Nineteen variants of a small helical binder for the toxin RelE

The target is the toxin RelE from Actinomycetota, and the binder is a 71-residue miniprotein.

Target sequence: MSWTVGLASTARRDIDKLPPRLVSAVVEFIFGALARDPRRVGTPLRGDFEGQWSARRGDYRVLYMLDDHRGQIVVTRVGHRSQVYRPR

Starting binder sequence: MSEREKEKELLIAFIVRALRQGIDAANKRHDRSINGDGDEDELKELAREAISAFEAAAKLYRIYLRVLFGV

Co-folded model of the target and the binder:
Amino acid sequence: MSWTVGLASTARRDIDKLPPRLVSAVVEFIFGALARDPRRVGTPLRGDFEGQWSARRGDYRVLYMLDDHRGQIVVTRVGHRSQVYRPR
Amino acid sequence: MSEREKEKELLIAFIVRALRQGIDAANKRHDRSINGDGDEDELKELAREAISAFEAAAKLYRIYLRVLFGV
Repeated sequence: MSWTVGLASTARRDIDKLPPRLVSAVVEFIFGALARDPRRVGTPLRGDFEGQWSARRGDYRVLYMLDDHRGQIVVTRVGHRSQVYRPR
Repeated sequence: MSEREKEKELLIAFIVRALRQGIDAANKRHDRSINGDGDEDELKELAREAISAFEAAAKLYRIYLRVLFGV
């Protein structure tokens, strides 16, 4: 069973900065494996990121929250592992 | 707008952006070529950028069709 996918404005802006090849790869991951099983594919975060999850795609990370009642994944950030955990 | 319609609008936006990136790179290559600007390697790189962007757009369209038809 798949979750519906939403992108926060922060994640939308992150993706808009990626080269096209990475955009297609990240979107394929988000709408594919991540949407199908977000708790298996990602890991819950702690501390300053409590309530969010992180999934890996190569050197890139997808940060997201889960809304179980709506069955929705809200992607909050997309970026290189060296940058994605920094404040915008 | 339903959550499914929002997903479709999002994917369309990514497709359009990738197409625009490809067109822009192709136009830049053409303009430089006509004006005698840029060496052969620069013109080849712009061509590769255009191809890469168009290939990304095609892949995004496949994802969009999967969401649209549930396949």

Every structure and every binding outcome below was computed from modelled complexes of the two proteins; none of it was measured.

Variant 1. The changes were L10I in the binder's first helix and I63L in its second. L10 had touched the target's L7 and R12, while I63 had sat against V27, E28 and F31. The variant scored level with the working design, which stayed as it was. I10 moved its contacts to G6, L7 and F31, and L63 kept all three of its partners, though nearby V67 lost its contact with F31. Both changes traded one greasy side chain for another of the same size, which probably explains the small effect.

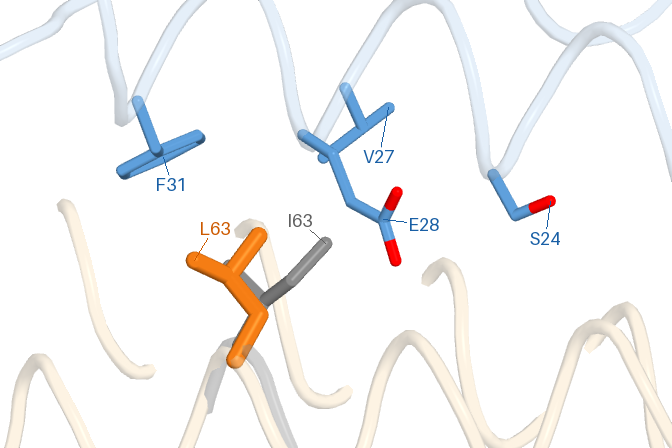
I63L beside the target's S24, V27, E28 and F31, with the old side chain in gray, the new one in orange and the target's residues in blue. Only one of the repeated predictions is pictured each time, with dashes for its possible hydrogen bonds; the text counts only contacts that most of the models share.

Variant 2. Three changes fell in helix 1 (E7K, L10S and L11V) and one in helix 2 (L60Y). E7 had touched T4, V5 and F31, and its side chain had hydrogen-bonded to the backbone of V5. L10 had met L7 and R12, L11 had met F31, and L60 had rested on S24 and V27. The variant scored far below the working design, which was kept. The model could not place it reliably, so there are no new contacts to read. Swapping greasy L10 for small, polar serine probably hurt, but the four changes can't be separated.

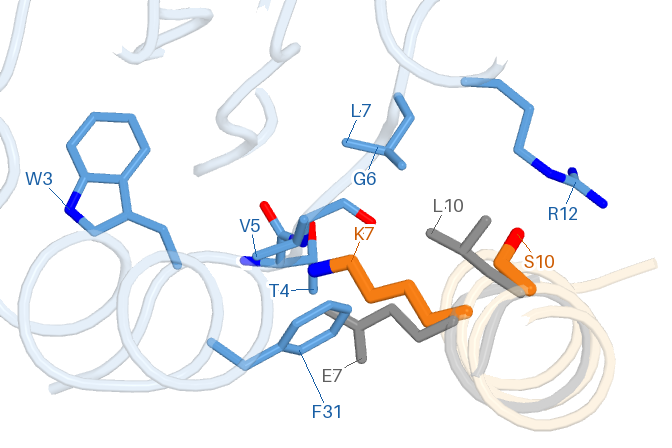
E7K and L10S, with the variant laid onto the earlier design's pose, near the target's W3, T4, V5, G6, L7, R12 and F31.

Variant 3. A13G altered helix 1, where A13 had only grazed the target's R12. L68K altered the far end of helix 2, where L68 had no lasting contact with the target. The variant scored about the same as the working design, which remained in place. Neither G13 nor K68 formed a steady contact. The likely reason is that neither position contributed much to the interface in the first place.

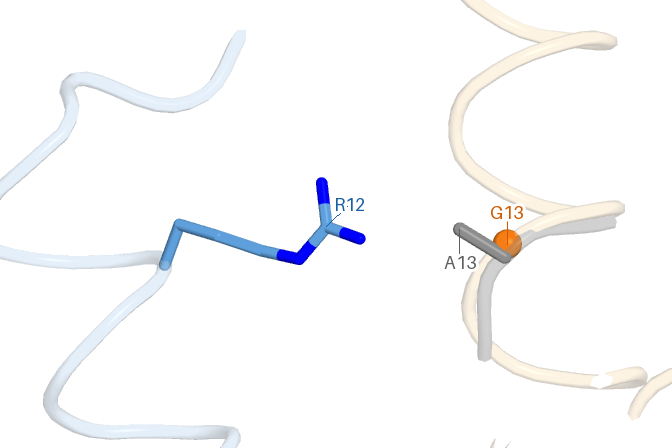
A13G near the target's R12.

Variant 4. L11D and R17T changed helix 1; A53I and R66K changed helix 2. L11 had lain against F31. R17 had formed a salt bridge with D16 and a side-chain hydrogen bond to that residue's backbone. A53 had touched P20, and R66 had made slight contact with E28. The result was far below the working design, which was retained. Again the model settled on no trustworthy pose. Two of the changes look costly on chemical grounds, since L11D put a charge where a greasy residue had met F31 and R17T removed the partner of D16, but the variant doesn't show which mattered more.

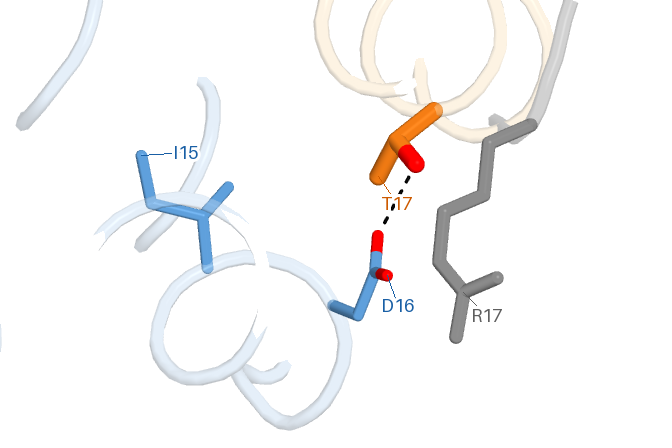
R17T near the target's I15 and D16.

Variant 5. E3T, A13Q and R17V were in helix 1, and I63L was in helix 2. E3 had touched T4 and hydrogen-bonded to Q72, A13 had brushed R12, R17 had held D16, and I63 had covered V27, E28 and F31. The variant scored far below the working design, so nothing was carried forward. T3 still touched T4 but lost the bond to Q72. Q13 gained a hydrogen bond to R12, V17 was left with a faint contact to R12, and L63 kept its partners. Elsewhere, E7 lost V5 and L10 lost R12. The loss of the salt bridge to D16 is a plausible main cause, as valine carries no charge.

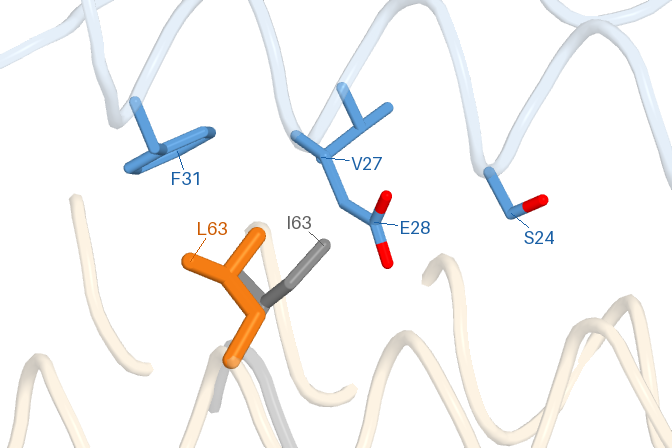
I63L near the target's S24, V27, E28 and F31.

Variant 6. This one paired R17K in helix 1 with I63Y in helix 2. R17 had bonded to D16 through both charge and hydrogen bonding, and I63 had sat among V27, E28 and F31. It scored far below the working design, which stood. K17 kept a salt bridge with D16 and touched V23. Y63 kept F31, lost V27 and E28, and hydrogen-bonded through its side chain to the backbone of W3. The whole binder shifted, and E7 lost its contacts with V5 and F31. Tyrosine is much bulkier than isoleucine, so it may have forced the shift.

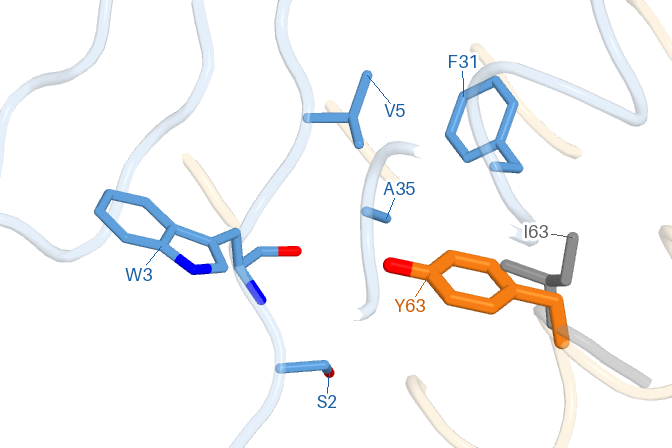
I63Y, with the old binder laid onto the new pose, near the target's S2, W3, V5, F31 and A35.

Variant 7. Both changes were in helix 1: L10W, where leucine had met L7 and R12, and R17K, where arginine had paired with D16. The score again dropped far below the working design, which was left unchanged. No dependable pose emerged, so the contacts don't explain the result. One possibility is that tryptophan was too large for the space L10 had filled.

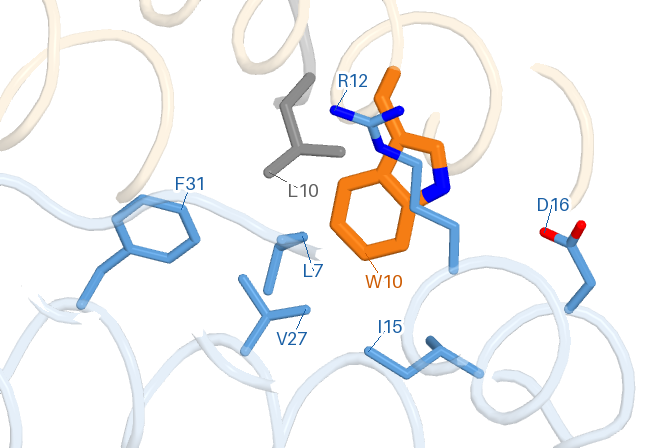
L10W near the target's L7, R12, I15, D16, V27 and F31.

Variant 8. A18M changed helix 1, while S52D, K59R and I63L changed helix 2. A18 had made no steady contact, S52 had skimmed P20 and R21, K59 had touched S24, and I63 had covered V27, E28 and F31. This variant scored above the working design and replaced it, so all four changes were carried forward. M18 reached P20, D52 formed a salt bridge with R21, R59 touched E28 as well as S24, and L63 kept its partners. L10 gained F31, while V67 lost it. The new opposite-charge pairing between D52 and R21 probably helped, though no single change can be credited.

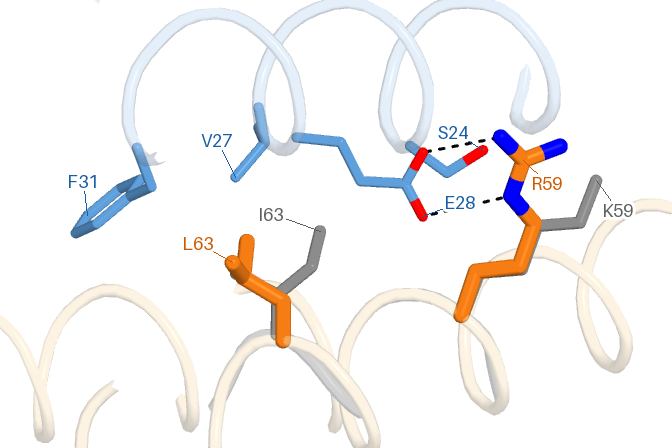
I63L and K59R near the target's S24, V27, E28 and F31.

Variant 9. Helix 1 took E3Q, L11I and R17E, and helix 2 took L63I, a return to the starting residue. E3 had touched T4 and bonded to Q72, L11 had met F31, R17 had been paired with D16, and L63 had covered V27, E28 and F31. The variant scored below the working design, which was kept. Q3 and I11 preserved their predecessors' contacts, and I63 lost only F31. E17, however, had no steady contact with the target. The likeliest reason is charge, because glutamate and D16 are both negative and should repel.

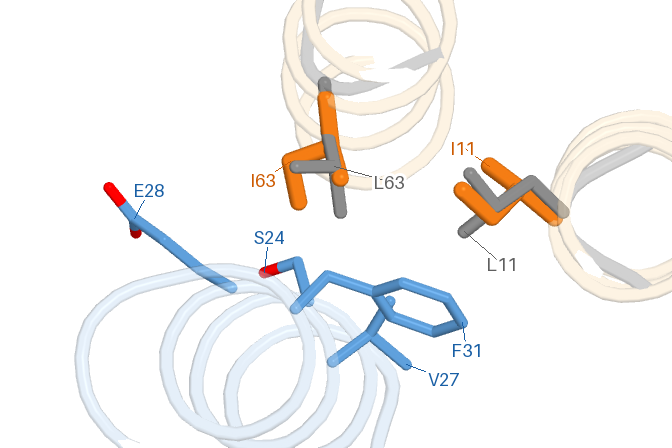
L63I and L11I near the target's S24, V27, E28 and F31.

Variant 10. Two acidic residues in helix 1 were changed, E3D and E7Q. E3 had touched T4 and hydrogen-bonded to Q72; E7 had touched T4, V5 and F31 and bonded to the backbone of V5. The score was about equal to the working design's, and neither change was adopted. D3 exchanged the bond to Q72 for a salt bridge with R70, and Q7 reproduced every contact of E7. Glutamine has nearly the same length as glutamate and can also hydrogen-bond, which suggests that position 7 doesn't depend on a negative charge.

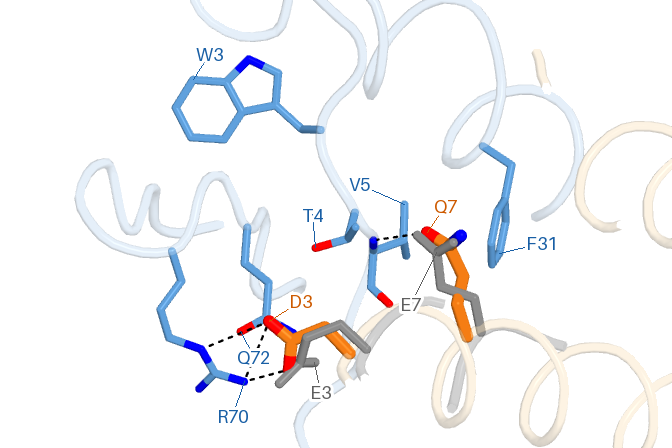
E7Q and E3D near the target's W3, T4, V5, F31, R70 and Q72.

Variant 11. The changes were R17Y in helix 1, D39S in the loop, and R59P and Y61F in helix 2. R17 had been paired with D16 and R59 had touched S24 and E28, while D39 and Y61 had no steady contact. The variant scored far below the working design, which remained. Y17 hydrogen-bonded to the backbone of D16 but could not replace the salt bridge. P59 kept only E28, the backbone of A56 picked up a hydrogen bond to S24, and E7 lost V5. Proline usually disrupts a helix, so R59P may have done much of the damage, alongside the lost charge at 17.

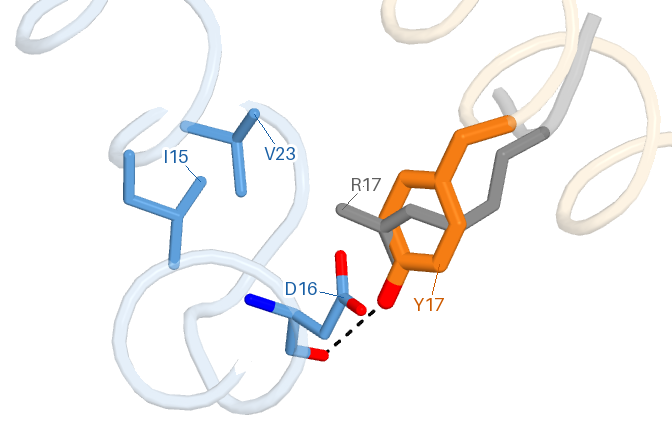
R17Y near the target's I15, D16 and V23.

Variant 12. E7A and L10I were in helix 1, R48F and L63M in helix 2. E7 had touched T4, V5 and F31 and bonded to the backbone of V5. L10 had met L7, R12 and F31, R48 had sat near the target's like-charged R21, and L63 had covered V27, E28 and F31. The variant scored below the working design, which was retained. A7 only skimmed its old neighbors, I10 touched G6, L7 and F31, F48 found no steady partner, and M63 lost V27. Alanine is too short to do what glutamate did at position 7, which is the likeliest weakness.

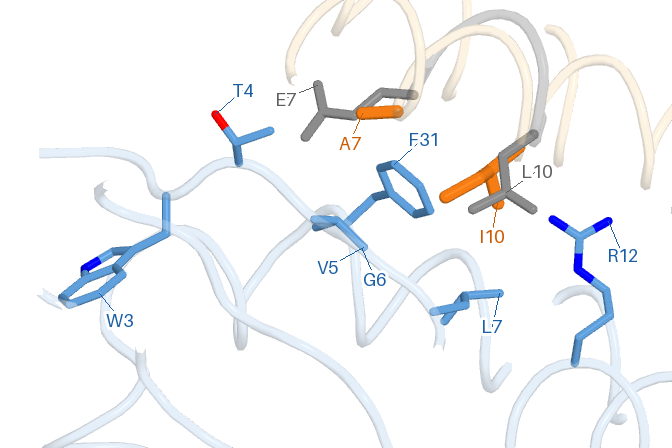
L10I and E7A near the target's W3, T4, V5, G6, L7, R12 and F31.

Variant 13. E7D changed helix 1; R48K, A53D and R59K changed helix 2. E7 had held T4, V5 and F31, R48 had been near R21, A53 had touched P20, and R59 had touched S24 and E28. The score fell far below the working design, which was kept. The predicted pose was too uncertain to interpret. Aspartate keeps glutamate's charge but is shorter, so it may not have reached as E7 did; A53D also put a charge against P20.

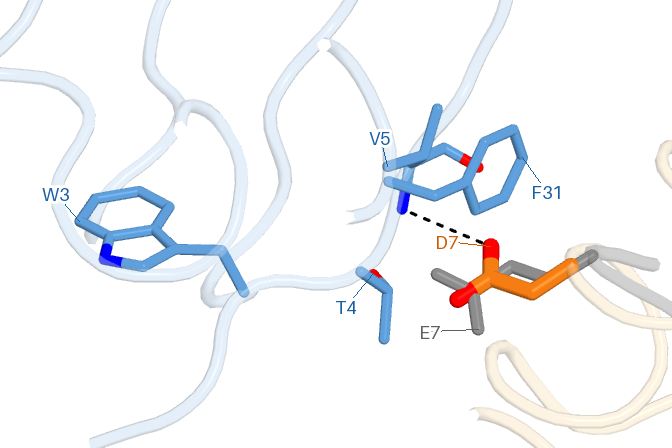
E7D near the target's W3, T4, V5 and F31.

Variant 14. Two neighbors on helix 1 were changed, E7V and L11Q. E7 had made its usual contacts with T4, V5 and F31, plus the bond to the backbone of V5, and L11 had lain against F31. The outcome was far below the working design, which was unchanged. V7 kept only F31, and Q11 still touched F31. Valine cannot form the hydrogen bond that E7 made, and polar glutamine is a poorer match for F31, so either change could be responsible.

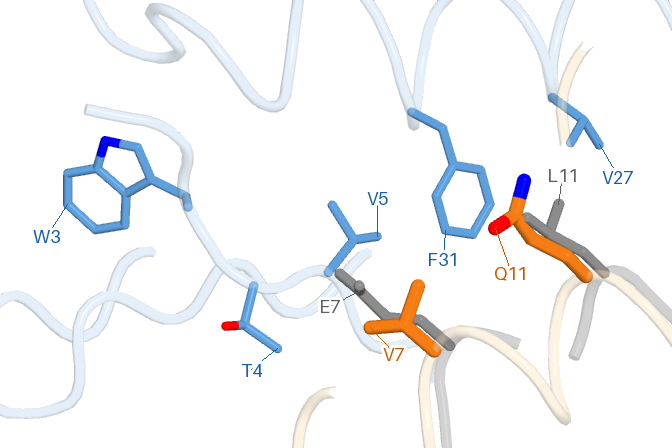
E7V and L11Q near the target's W3, T4, V5, V27 and F31.

Variant 15. E3D and L10I, both in helix 1, were combined. E3 had touched T4 and bonded to Q72, and L10 had met L7, R12 and F31. The variant scored above the working design and took its place, carrying both changes forward. D3 formed a salt bridge with R70, I10 touched G6, L7 and F31, and D52 gained contact with P20. The charge pairing at R70 may have helped, but E3D had made the same pairing in variant 10 without a gain, so the combination is the safest explanation.

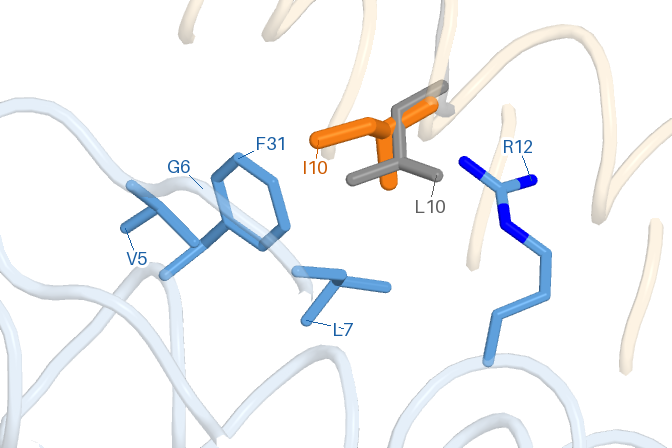
L10I near the target's V5, G6, L7, R12 and F31.

Variant 16. D3P, I10L and M18A were in helix 1, and L63I was in helix 2. D3 had been paired with R70, I10 had touched G6, L7 and F31, M18 had covered P20 and V23, and L63 had met V27, E28 and F31. The variant scored below the working design, which stayed. P3 kept only T4, L10 returned to L7 and R12, A18 lost its contacts, and I63 kept its own. D52, though unaltered, lost its salt bridge with R21. The loss of two charge pairings is the likeliest reason.

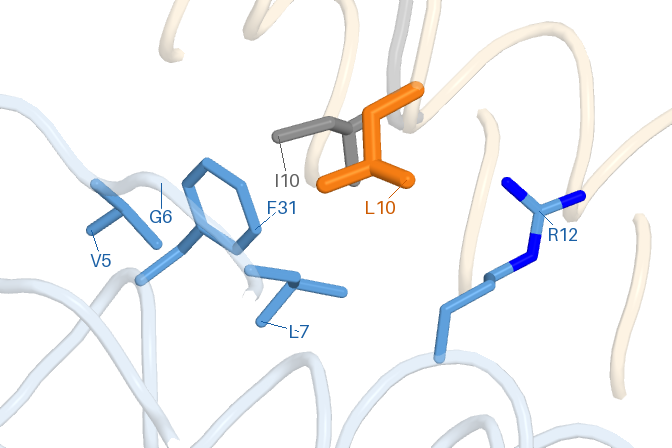
I10L near the target's V5, G6, L7, R12 and F31.

Variant 17. E7K and Q21F changed helix 1; R59K and L60M changed helix 2. E7 had held T4, V5 and F31, Q21 had brushed P20, R59 had touched S24 and E28, and L60 had rested on S24 and V27. The result was far below the working design, which was kept. K7 retained only F31, F21 had no steady contact, and K59 lost E28. M60 kept its partners and added V23. D3 also lost its salt bridge with R70. Since M60 lost nothing, the trouble more likely came from elsewhere, perhaps from reversing the charge at position 7.

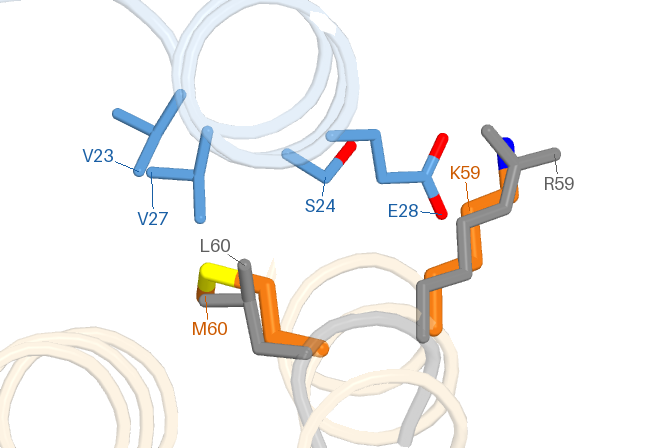
L60M and R59K near the target's V23, S24, V27 and E28.

Variant 18. R17H was in helix 1, and D52E, A56S and L60Q were in helix 2. R17 had been paired with D16, D52 with R21, A56 had touched P20, and L60 had sat on S24 and V27. The variant scored far below the working design, which held its place. The model gave no reliable pose. L60Q put a polar group against V27 and may have weakened that greasy patch, but the other changes could matter as much.

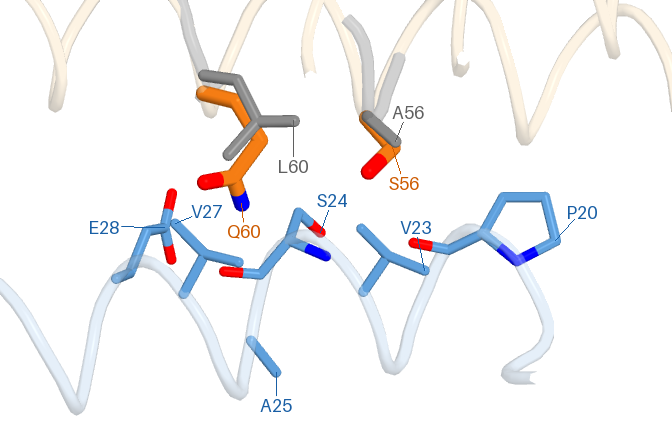
L60Q and A56S, with the variant laid onto the earlier design's pose, near the target's P20, V23, S24, A25, V27 and E28.

Variant 19. R29F changed the end of helix 1, where arginine had no steady contact, and R48Q changed helix 2, where arginine had sat near the like-charged R21. The score was level with the working design's, and neither change was adopted. F29 and Q48 made no steady contacts, while V67 regained F31. Removing the positive charge near R21 brought no visible benefit, so that repulsion was probably weak.

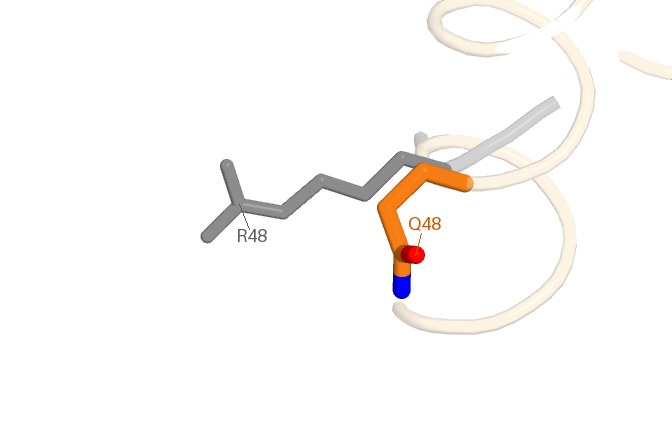
R48Q, with no target residue close enough to be drawn.

The best-scoring design was variant 15, which was predicted to bind better than the starting design and was modelled with confidence. It differs from the start by E3D, L10I, A18M, S52D, K59R and I63L.

Final binder sequence: MSDREKEKEILIAFIVRMLRQGIDAANKRHDRSINGDGDEDELKELAREAIDAFEAAARLYRLYLRVLFGV

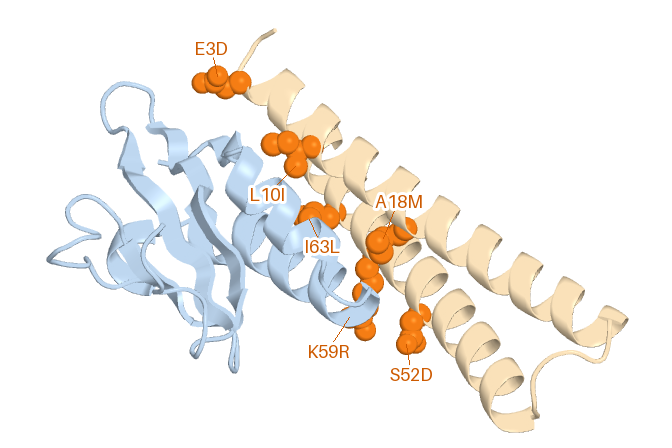
The whole final complex, with the target in pale blue, the binder in pale orange and the side chains that differ from the start as orange spheres.

What this target wants from a binder, as far as the predictions go, is a greasy core with well-placed charges around it. The core rests on the target's L7, V27 and F31, and binder positions 10, 11, 60 and 63 cover it. Leucine or isoleucine served at 10 and 63. Polar or charged replacements at 10, 11 and 60 appeared only in variants that scored far lower, as did tryptophan at 10 and tyrosine at 60 and 63, though always alongside other changes.

Position 7 favors a long, polar side chain that can reach the backbone of V5. Glutamate and glutamine both did so, while every variant with lysine, aspartate, valine or alanine there scored lower. Position 17 favors arginine facing D16. All six replacements came in losing variants, even lysine, which kept the salt bridge in the one pose that could be read. None was tested alone.

Around the edges, the predictions favor an acid at position 3, near R70 and Q72, and aspartate at 52, facing R21. Methionine at 18 adds contact with P20, and arginine at 59 reaches both S24 and E28. These came in with other changes, so their separate worth is unknown. Alanines 53 and 56 lie against P20, and larger or more polar residues there appeared only in poor variants.

The things to avoid are negative charge facing D16, polar groups in the greasy core, bulky aromatics forced into it, and proline within the helices. Positions 29, 48 and 68 look more forgiving and offer room for changes made for other reasons.